Side-chain replacements in a minibinder against CinA

The target was the competence-damage inducible protein CinA from Bifidobacterium, possibly a single domain of it, with the sequence: MDTSAAHERPSLMGDEGDFGPHFAPDQERRDRMAASILRWAGEHDLKIAVAESLTAGLLADAFVRIPGASSVFLGSAVTYDIRAKASILSVDAGLLSRSGAVHPQVASQMACGAARLYDQREYGGRIIGLSTTGVAGPGPDGGKPAGLVYVGVALPGAVFGKLVANLPGNGWSVPEDPNDGAGSSWAYDAVPADGTDGLGWVGKDIELHLSGTREAVRRLTVQAALQTVMSLTSLEME

The starting design was a 75-residue minibinder with the sequence: MNSFEKIMQEAKDKGIDKMSLKEALALIFKVLDALAGKAEDGYLATPEEREELDKALKKLLKQYNKRMAEEAAAQ

Co-folded model of the target and the binder:
């Protein structure tokens, strides 16, 4: 049900039961995307694991609220402290020291780290990792402005090759920027699993420049992470 | 050289069928960025150049998948 016709109001009426201009109908859109992603992943014998900083569980919730999520969604590591990104997710400590946590390579390493953290022998590394790190605001952090956010995606190496090869034509089109006029970029990175010779995951990061309140930035980040998976897999919203 | 010329030169110099897994993957990334209009030098492909990038991508993906299979067999 699309009920978002009244989003023009300037007031911040984001409380329960109200139709706030910033958030309606965002939850319904996130629910439809998450449902599509979970169905697709289940059909392809894939699992999903996440690592969160600024979203602090909101990305996990986006999956968990969908009935049947437990067959695909494995969990989230909320690594809010910068050192936890290294100790729990194996993000490069030197990178964190030099650049801080709000950085494209930190996002891709967090996504890979989440996939690795939740792997089990029976999953065989067939886990998509997602990550979020950024400045929710209202003020800047470490010289980086509120709204600067990176989303990371880690695709298993075998899945990456088959996904791109099986898309018709040049089906790997540029994903639409989920935030109009905010600016975004796509980059790819190879993120090997724990230093083995086998290819673990192919990482991708998205730089976002989001506007709005701290709460809006956190939710828009979740929406962008879901949209990224939709775009990489060419899924339509349910 | 623009991104297209660099990609084609690298493919020629190395030979796609001789690339390692990581070499093929790295060039795949450059091709995907070029096709997306996200190359760092601002390169935008003509229709003819898009066709050539698509052909290169298909060859690179074939090589990538070959090396992935070889890695799996070696473990």
């Amino acid at each position: 049900m699309d009920t978002s016709a009244a989003h023009e109001r300037p007031s911040l009426m984001g409380d329960e039961g109200d139709f706030g201009p910033h958030f309606a109908p965002d939850q319904e859109r996130r629910d439809r995307m998450a449902a599509s992603i979970l169905r697709w992943a289940g059909e392809h014998d894939l699992k999903i694991a996440v690592a969160e900083s600024l979203t602090a569980g909101l990305l996990a919730d986006a999956f968990v609220r969908i009935p049947g999520a437990s067959s695909v969604f494995l969990g989230s590591a909320v690594t809010y402290d910068i050192r936890a990104k290294a100790s729990i997710l194996s993000v490069d400590a030197g990178l964190l020291s030099r650049s801080g946590a709000v950085h494209p390579q930190v996002a891709s390493q967090m996504a890979c780290g989440a996939a690795r953290l939740y792997d089990q022998r029976e999953y065989g590394g067939r886990i998509i990792g997602l990550s979020t790190t950024g400045v929710a605001g209202p003020g800047p952090d470490g010289g980086k402005p509120a709204g600067l956010v990176y989303v990371g995606v880690a695709l298993p190496g075998a899945v990456f090759g088959k996904l791109v090869a099986n898309l018709p034509g040049n089906g790997w089109s540029v994903p639409e920027d989920p935030n109009d006029g905010a600016g975004s970029s796509w980059a790819y990175d190879a993120v090997p699993a724990d230093g083995t010779d086998g290819l673990g995951w192919v990482g991708k990061d998205i730089e976002l420049h989001l506007s709005g309140t701290r709460e809006a930035v956190r939710r828009l980040t979740v929406q962008a992470a879901l949209q990224t998976v939709m775009s990489l897999t060419s899924l339509e919203m349910e | 050289m623009n991104s297209f010329e660099k990609i084609m030169q690298e493919a020629k110099d190395k030979g796609i069928d001789k690339m390692s897994l990581k070499e093929a993957l790295a060039l795949i990334f450059k091709v995907l960025d070029a096709l997306a209009g996200k190359a760092e030098d601002g390169y935008l492909a003509t229709p003819e150049e898009r066709e050539e990038l698509d052909k290169a991508l298909k060859k690179l993906l074939k090589q990538y998948n070959k090396r992935m299979a070889e890695e799996a067999a070696a473990q």

The site on the target comprised helical residues G157, A158, F160, G161, K162, V164 and A165, strand residues G183, W186, A187, Y188 and V202, and loop residues L167, G169, W172, A182, G195, T196 and L199. Glycine and alanine leave a helix surface low and its backbone accessible, whereas the larger side chains offer hydrophobic surface for packing. The binder approached with L21, L25, I28, F29 and L32 from its second helix and L61, Y64, N65 and M68 from its third.

All structures and effects on binding described here came from prediction, not from laboratory tests. Each step changed the working design, meaning the best binder up to that point, and was judged against it.

Step 1. The first replacement was Y64->D, in the binder's third helix. The tyrosine had hydrogen-bonded to the backbone of target G157 and packed against G157, F160, G161 and L199. In the model, Y64->D appeared to leave the binder far worse at binding the target, and it was discarded. No reliable bound structure emerged. Aspartate is short and charged, so it probably could neither cover the nonpolar surface beneath the ring nor reproduce the hydrogen bond.

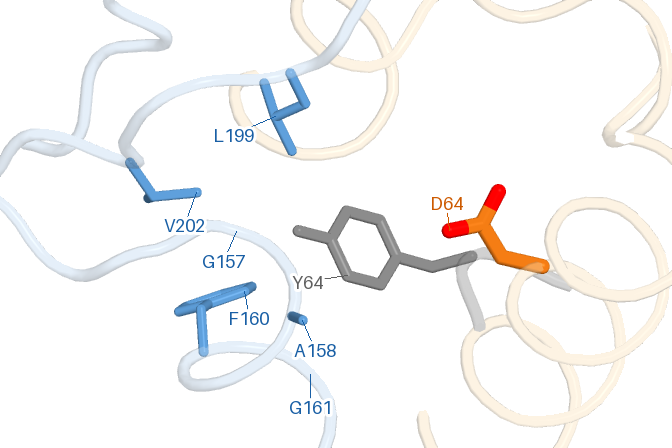
Y64->D overlaid on the earlier design's pose near target G157, F160, G161 and L199, with the old side chain in gray, the new one in orange and the target's residues in blue. Dashes in these pictures mark polar contacts in a single prediction; the text counts only contacts that most of the models share.

Step 2. F29->L/L32->F exchanged two side chains on the binder's second helix. F29 had rested on target Y188 and V202, and L32 on target F160 and Y188. Predicted binding after the exchange was reduced, and the starting design stayed in place. The variant could not be positioned with confidence. Its composition was unchanged, which suggested that the placement of ring and branched chain mattered, although neither replacement could be blamed individually.

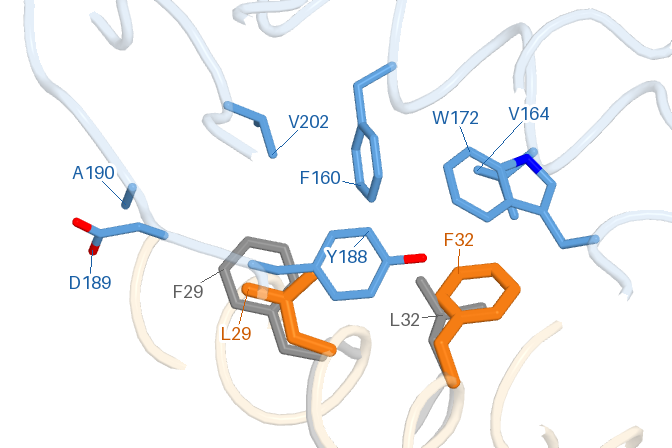
F29->L/L32->F overlaid on the earlier pose, with target F160, W172, Y188 and V202.

Step 3. F29->L/N65->F removed the binder's ring beside target Y188 and V202 and introduced one in the third helix, where N65 had touched target G161. The predicted outcome was a large loss of affinity, and the pair was dropped. The bound arrangement was uncertain. Leucine may have covered too little of the target's strands, phenylalanine may have crowded its helix, or both.

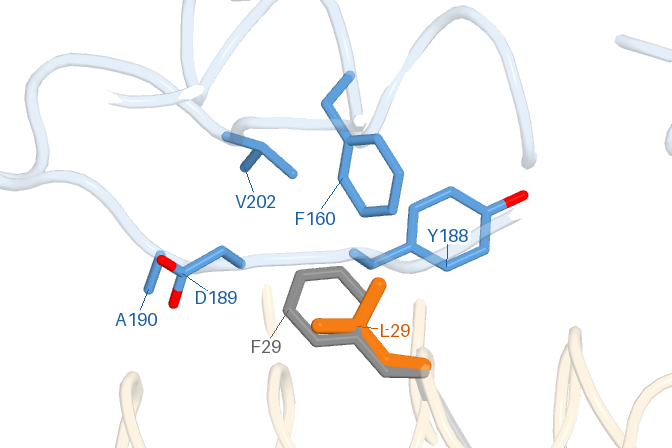
The F29->L replacement overlaid on the earlier pose, with target F160, Y188 and V202.

Step 4. Y64->S put a small polar residue in place of the binder tyrosine that spanned target G157, F160, G161 and L199. After this replacement, the computed affinity was much lower, so the tyrosine stayed. The model found no dependable pose. Serine keeps a hydroxyl and carries no charge, so the common problem with serine and aspartate was probably the loss of the ring's reach and packing surface.

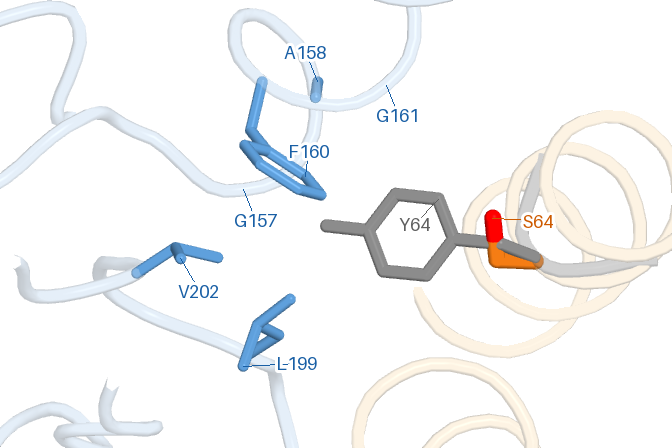
Y64->S overlaid on the earlier pose, with target G157, F160, G161 and L199.

Step 5. N65->Y was made alone, at the binder position lying against target G161. In this binder, it was predicted to reduce binding sharply and was rejected. No well-defined complex was obtained. Because glycine has no side chain, a partner helix can lie very close to it, and a ring may have wedged the two helices apart. The same crowding could have contributed in step 3.

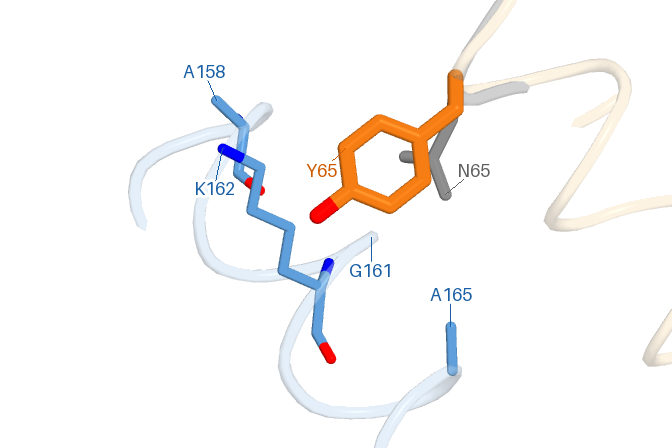
N65->Y overlaid on the earlier pose, with target A158, G161, K162 and A165.

Step 6. A36->S added a hydroxyl to an alanine in the binder's second helix that had no persistent contact with the target. In the model, this appeared to leave the binder worse at binding, and the alanine was retained. The variant's placement was uncertain, and the contacts did not explain the loss. Serine favors helices less than alanine does, so an effect on the binder's own structure was possible.

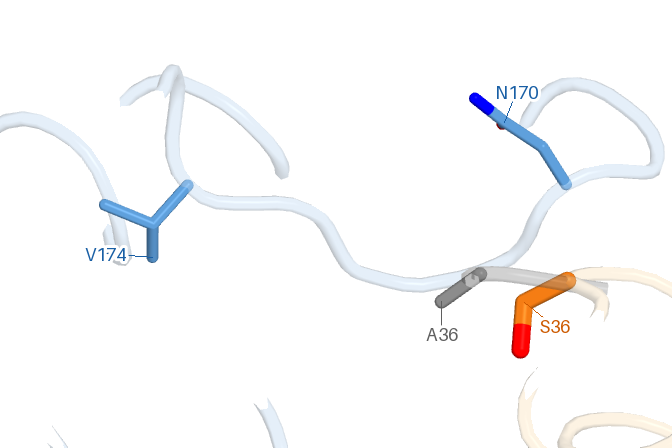
A36->S, with target N170 and V174.

Step 7. A36->V placed a branched, nonpolar side chain at the same binder position, where alanine had made no regular target contact. Modelled binding was greatly reduced, and the working design was unchanged. Again there was no trustworthy pose to inspect. Serine and valine differ in polarity, but both are larger than alanine and less suited to a helix, so limited space or local helix stability may have accounted for both results.

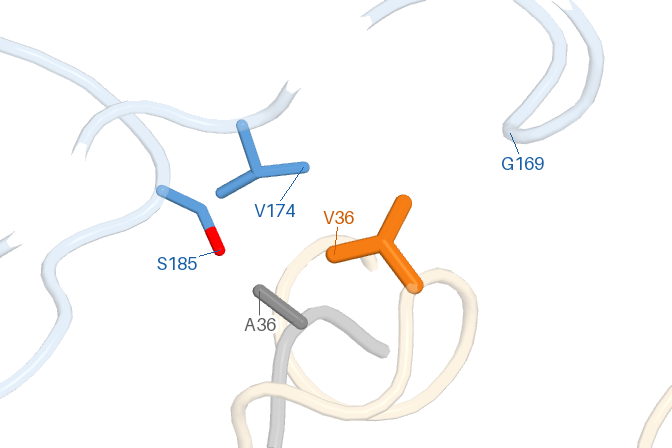
A36->V, with target G169, V174 and S185.

Step 8. M68->Y/E71->A altered the later part of the binder's third helix. M68 had packed against target G157, A158 and L199, while E71 had only grazed target D197 and G198. The predicted outcome was a gain of affinity, and this variant became the working design. Y68 kept the methionine's three partners, and A71 now lay against target L199. A flat ring may have covered the shallow surface better, and removing glutamate may have eased repulsion from target D197. The two contributions were not separated.

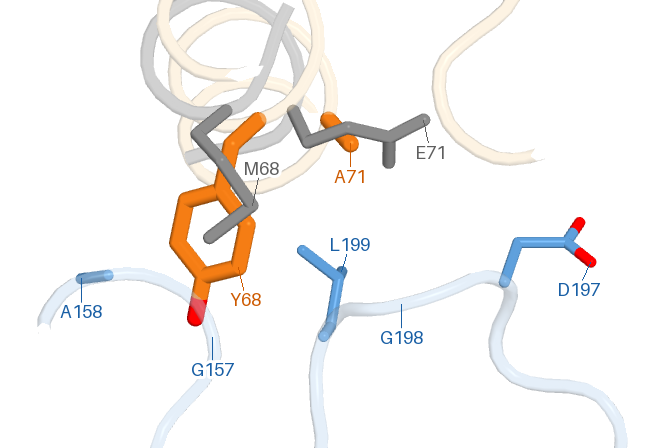
M68->Y/E71->A, with target G157, A158, D197, G198 and L199.

Step 9. L61->A shortened a side chain of the binder's third helix that had packed against target V164 and A165. After the replacement, the predicted affinity was much higher, and A61 joined Y68 and A71 in the working design. Alanine still touched both target residues, and binder N65, one turn along, gained a hydrogen bond to the backbone of target G161. Leucine had probably held the helices slightly apart, whereas a methyl group let them settle together. A smaller hydrophobic residue could thus give the better fit.

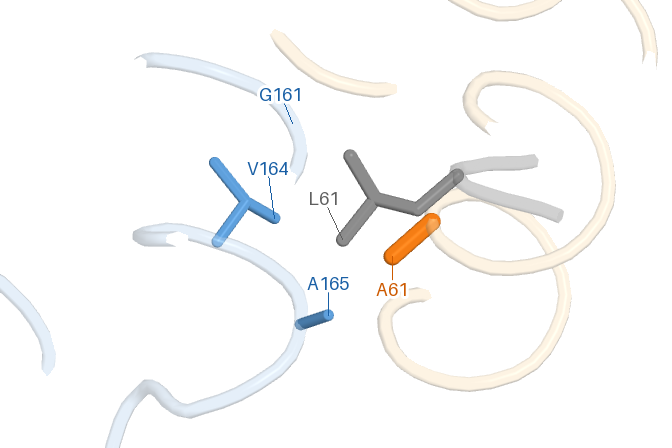
L61->A, with target G161, V164 and A165.

Step 10. L57->R introduced a long, charged side chain into the binder's third helix, where leucine had contacted target V164. In this binder, the replacement was not expected to alter binding appreciably, and it was not adopted. Arginine hydrogen-bonded to the backbone of target V164 and A165 and packed against V164 and L167. Elsewhere, binder I28 gained contact with target V164, while binder L25 lost contact with target V202. The new bonds may have been offset by that loss or by the cost of drawing arginine out of water.

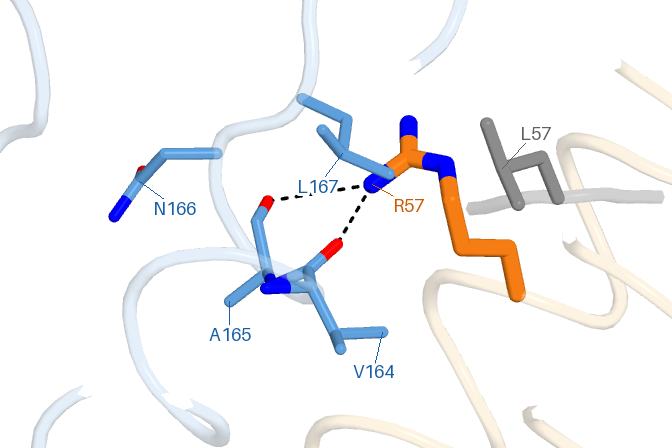
L57->R, with target V164, A165, N166 and L167.

Step 11. Y64->H/Q75->H changed two binder residues. Y64 had been hydrogen-bonded to the backbone of target G157 and packed against G157, F160 and G161, while the terminal Q75 had merely brushed target G195, T196 and L199. In the model, the pair appeared to leave the binder much worse at binding and was set aside. No convincing pose was found. Histidine is aromatic but shorter and more polar than tyrosine, so steps 1 and 4 made position 64 the likelier cause, without excluding a contribution from position 75.

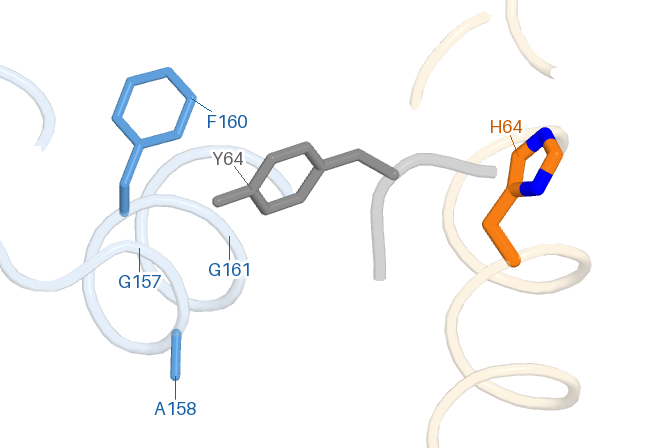
The Y64->H replacement overlaid on the earlier pose, with target G157, A158, F160 and G161.

Step 12. Y68->W/Q75->Y enlarged two binder side chains. Y68 had covered target G157, A158 and L199, and Q75 had made only glancing contact with the loop around target T196. Predicted binding was strongly reduced, and neither replacement was kept. W68 touched the same three residues, while Y75 made no lasting target contact. These contacts did not account for so large a loss. Tryptophan may have fitted the shallow surface poorly, but its effect was not isolated.

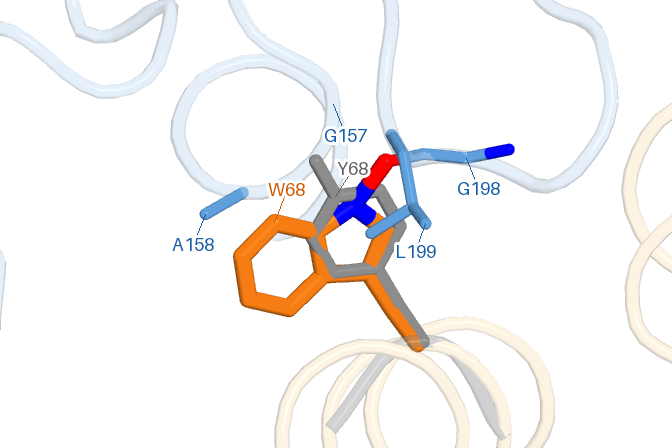
The Y68->W replacement, with the old binder overlaid on the new pose beside target G157, A158, G198 and L199.

Step 13. K38->N removed a positive charge from a binder loop, where lysine had lightly touched target A182 and G183. The predicted outcome was essentially no change in affinity, and the working design kept K38. Asparagine made similarly faint contact with target S184. Both side chains probably remained mostly in water and contributed little to the interface.

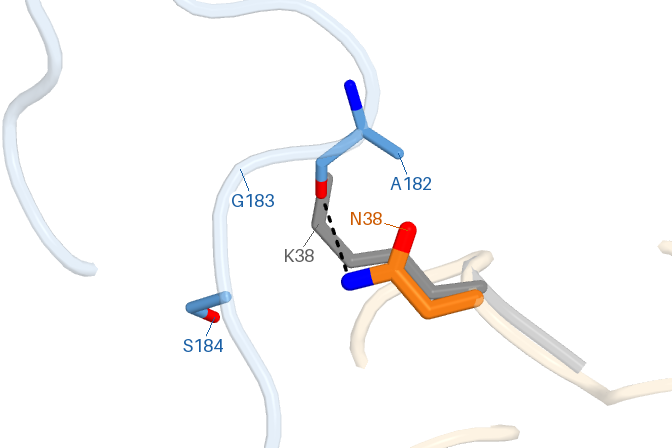
K38->N, with target A182, G183 and S184.

Step 14. L32->A/N65->Y affected both contacting helices of the binder. L32 had by then packed against target F160, W172 and W186, and N65 had both touched target G161 and hydrogen-bonded to its backbone. After these replacements, the computed affinity was far lower, and the variant was discarded. Its binding mode was unresolved. Alanine may have left a gap among the aromatic rings, but N65->Y alone had been very unfavorable in step 5, so the cost of shortening L32 remained unknown.

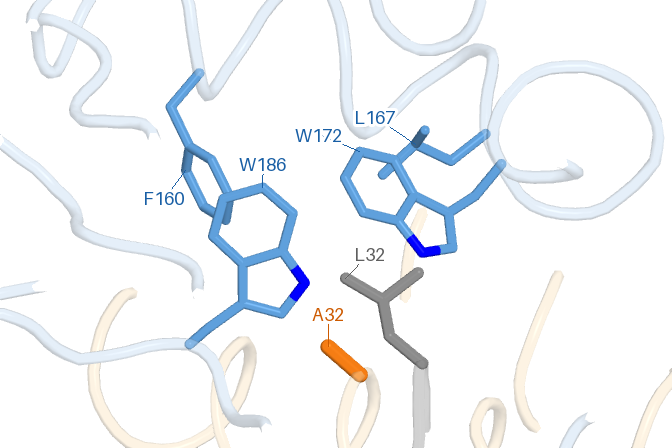
The L32->A replacement, with target F160, L167, W172 and W186.

Step 15. I28->L shifted the branch point of a side chain in the binder's second helix that had rested on target F160. In this binder, the replacement was predicted to leave binding about the same, and I28 was retained. Leucine also packed against F160, suggesting that either shape supplied enough hydrophobic surface.

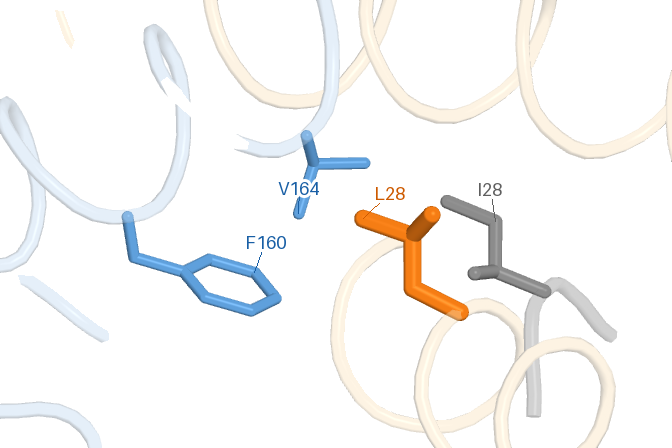
I28->L, with target F160 and V164.

The best design overall came from step 9 and carried L61->A/M68->Y/E71->A. It was predicted to bind far better than the starting design, with a confidently modelled interface. Its sequence was: MNSFEKIMQEAKDKGIDKMSLKEALALIFKVLDALAGKAEDGYLATPEEREELDKALKKLAKQYNKRYAEAAAAQ

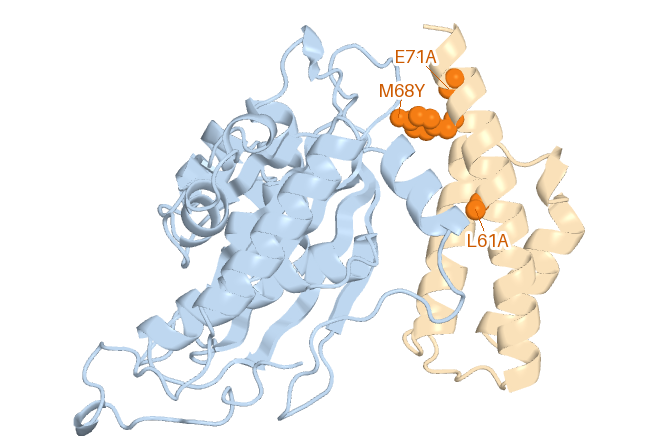
The final complex, with the target in pale blue, the binder in pale orange and the side chains that differ from the start as orange spheres.

Taken together, the predictions favored a close fit between the binder's third helix and the target helix from G157 to A165. This called for a small alanine at binder position 61 against target V164 and A165, a compact asparagine at 65 bonded to the backbone of target G161, and tyrosine at 64 to cover target G157, F160 and G161 while bonding to the G157 backbone. Tyrosine at 68 and alanine at 71 were favored as a pair around target L199.

On the second helix, the favored design presented hydrophobic side chains: binder L25, I28, F29 and L32 surrounded target F160, with F29 also reaching target W186, A187, Y188 and V202, and L32 reaching target W172 and W186. Replacements at binder positions 29 and 32 occurred only in pairs, so their individual requirements were less certain. Leucine at 28, asparagine at 38 and arginine at 57 were tolerated without predicted gain. The predictions argued against shorter polar residues at 64, aromatic rings at 65, leucine's bulk at 61, serine or valine at 36, and tryptophan at 68 combined with tyrosine at 75.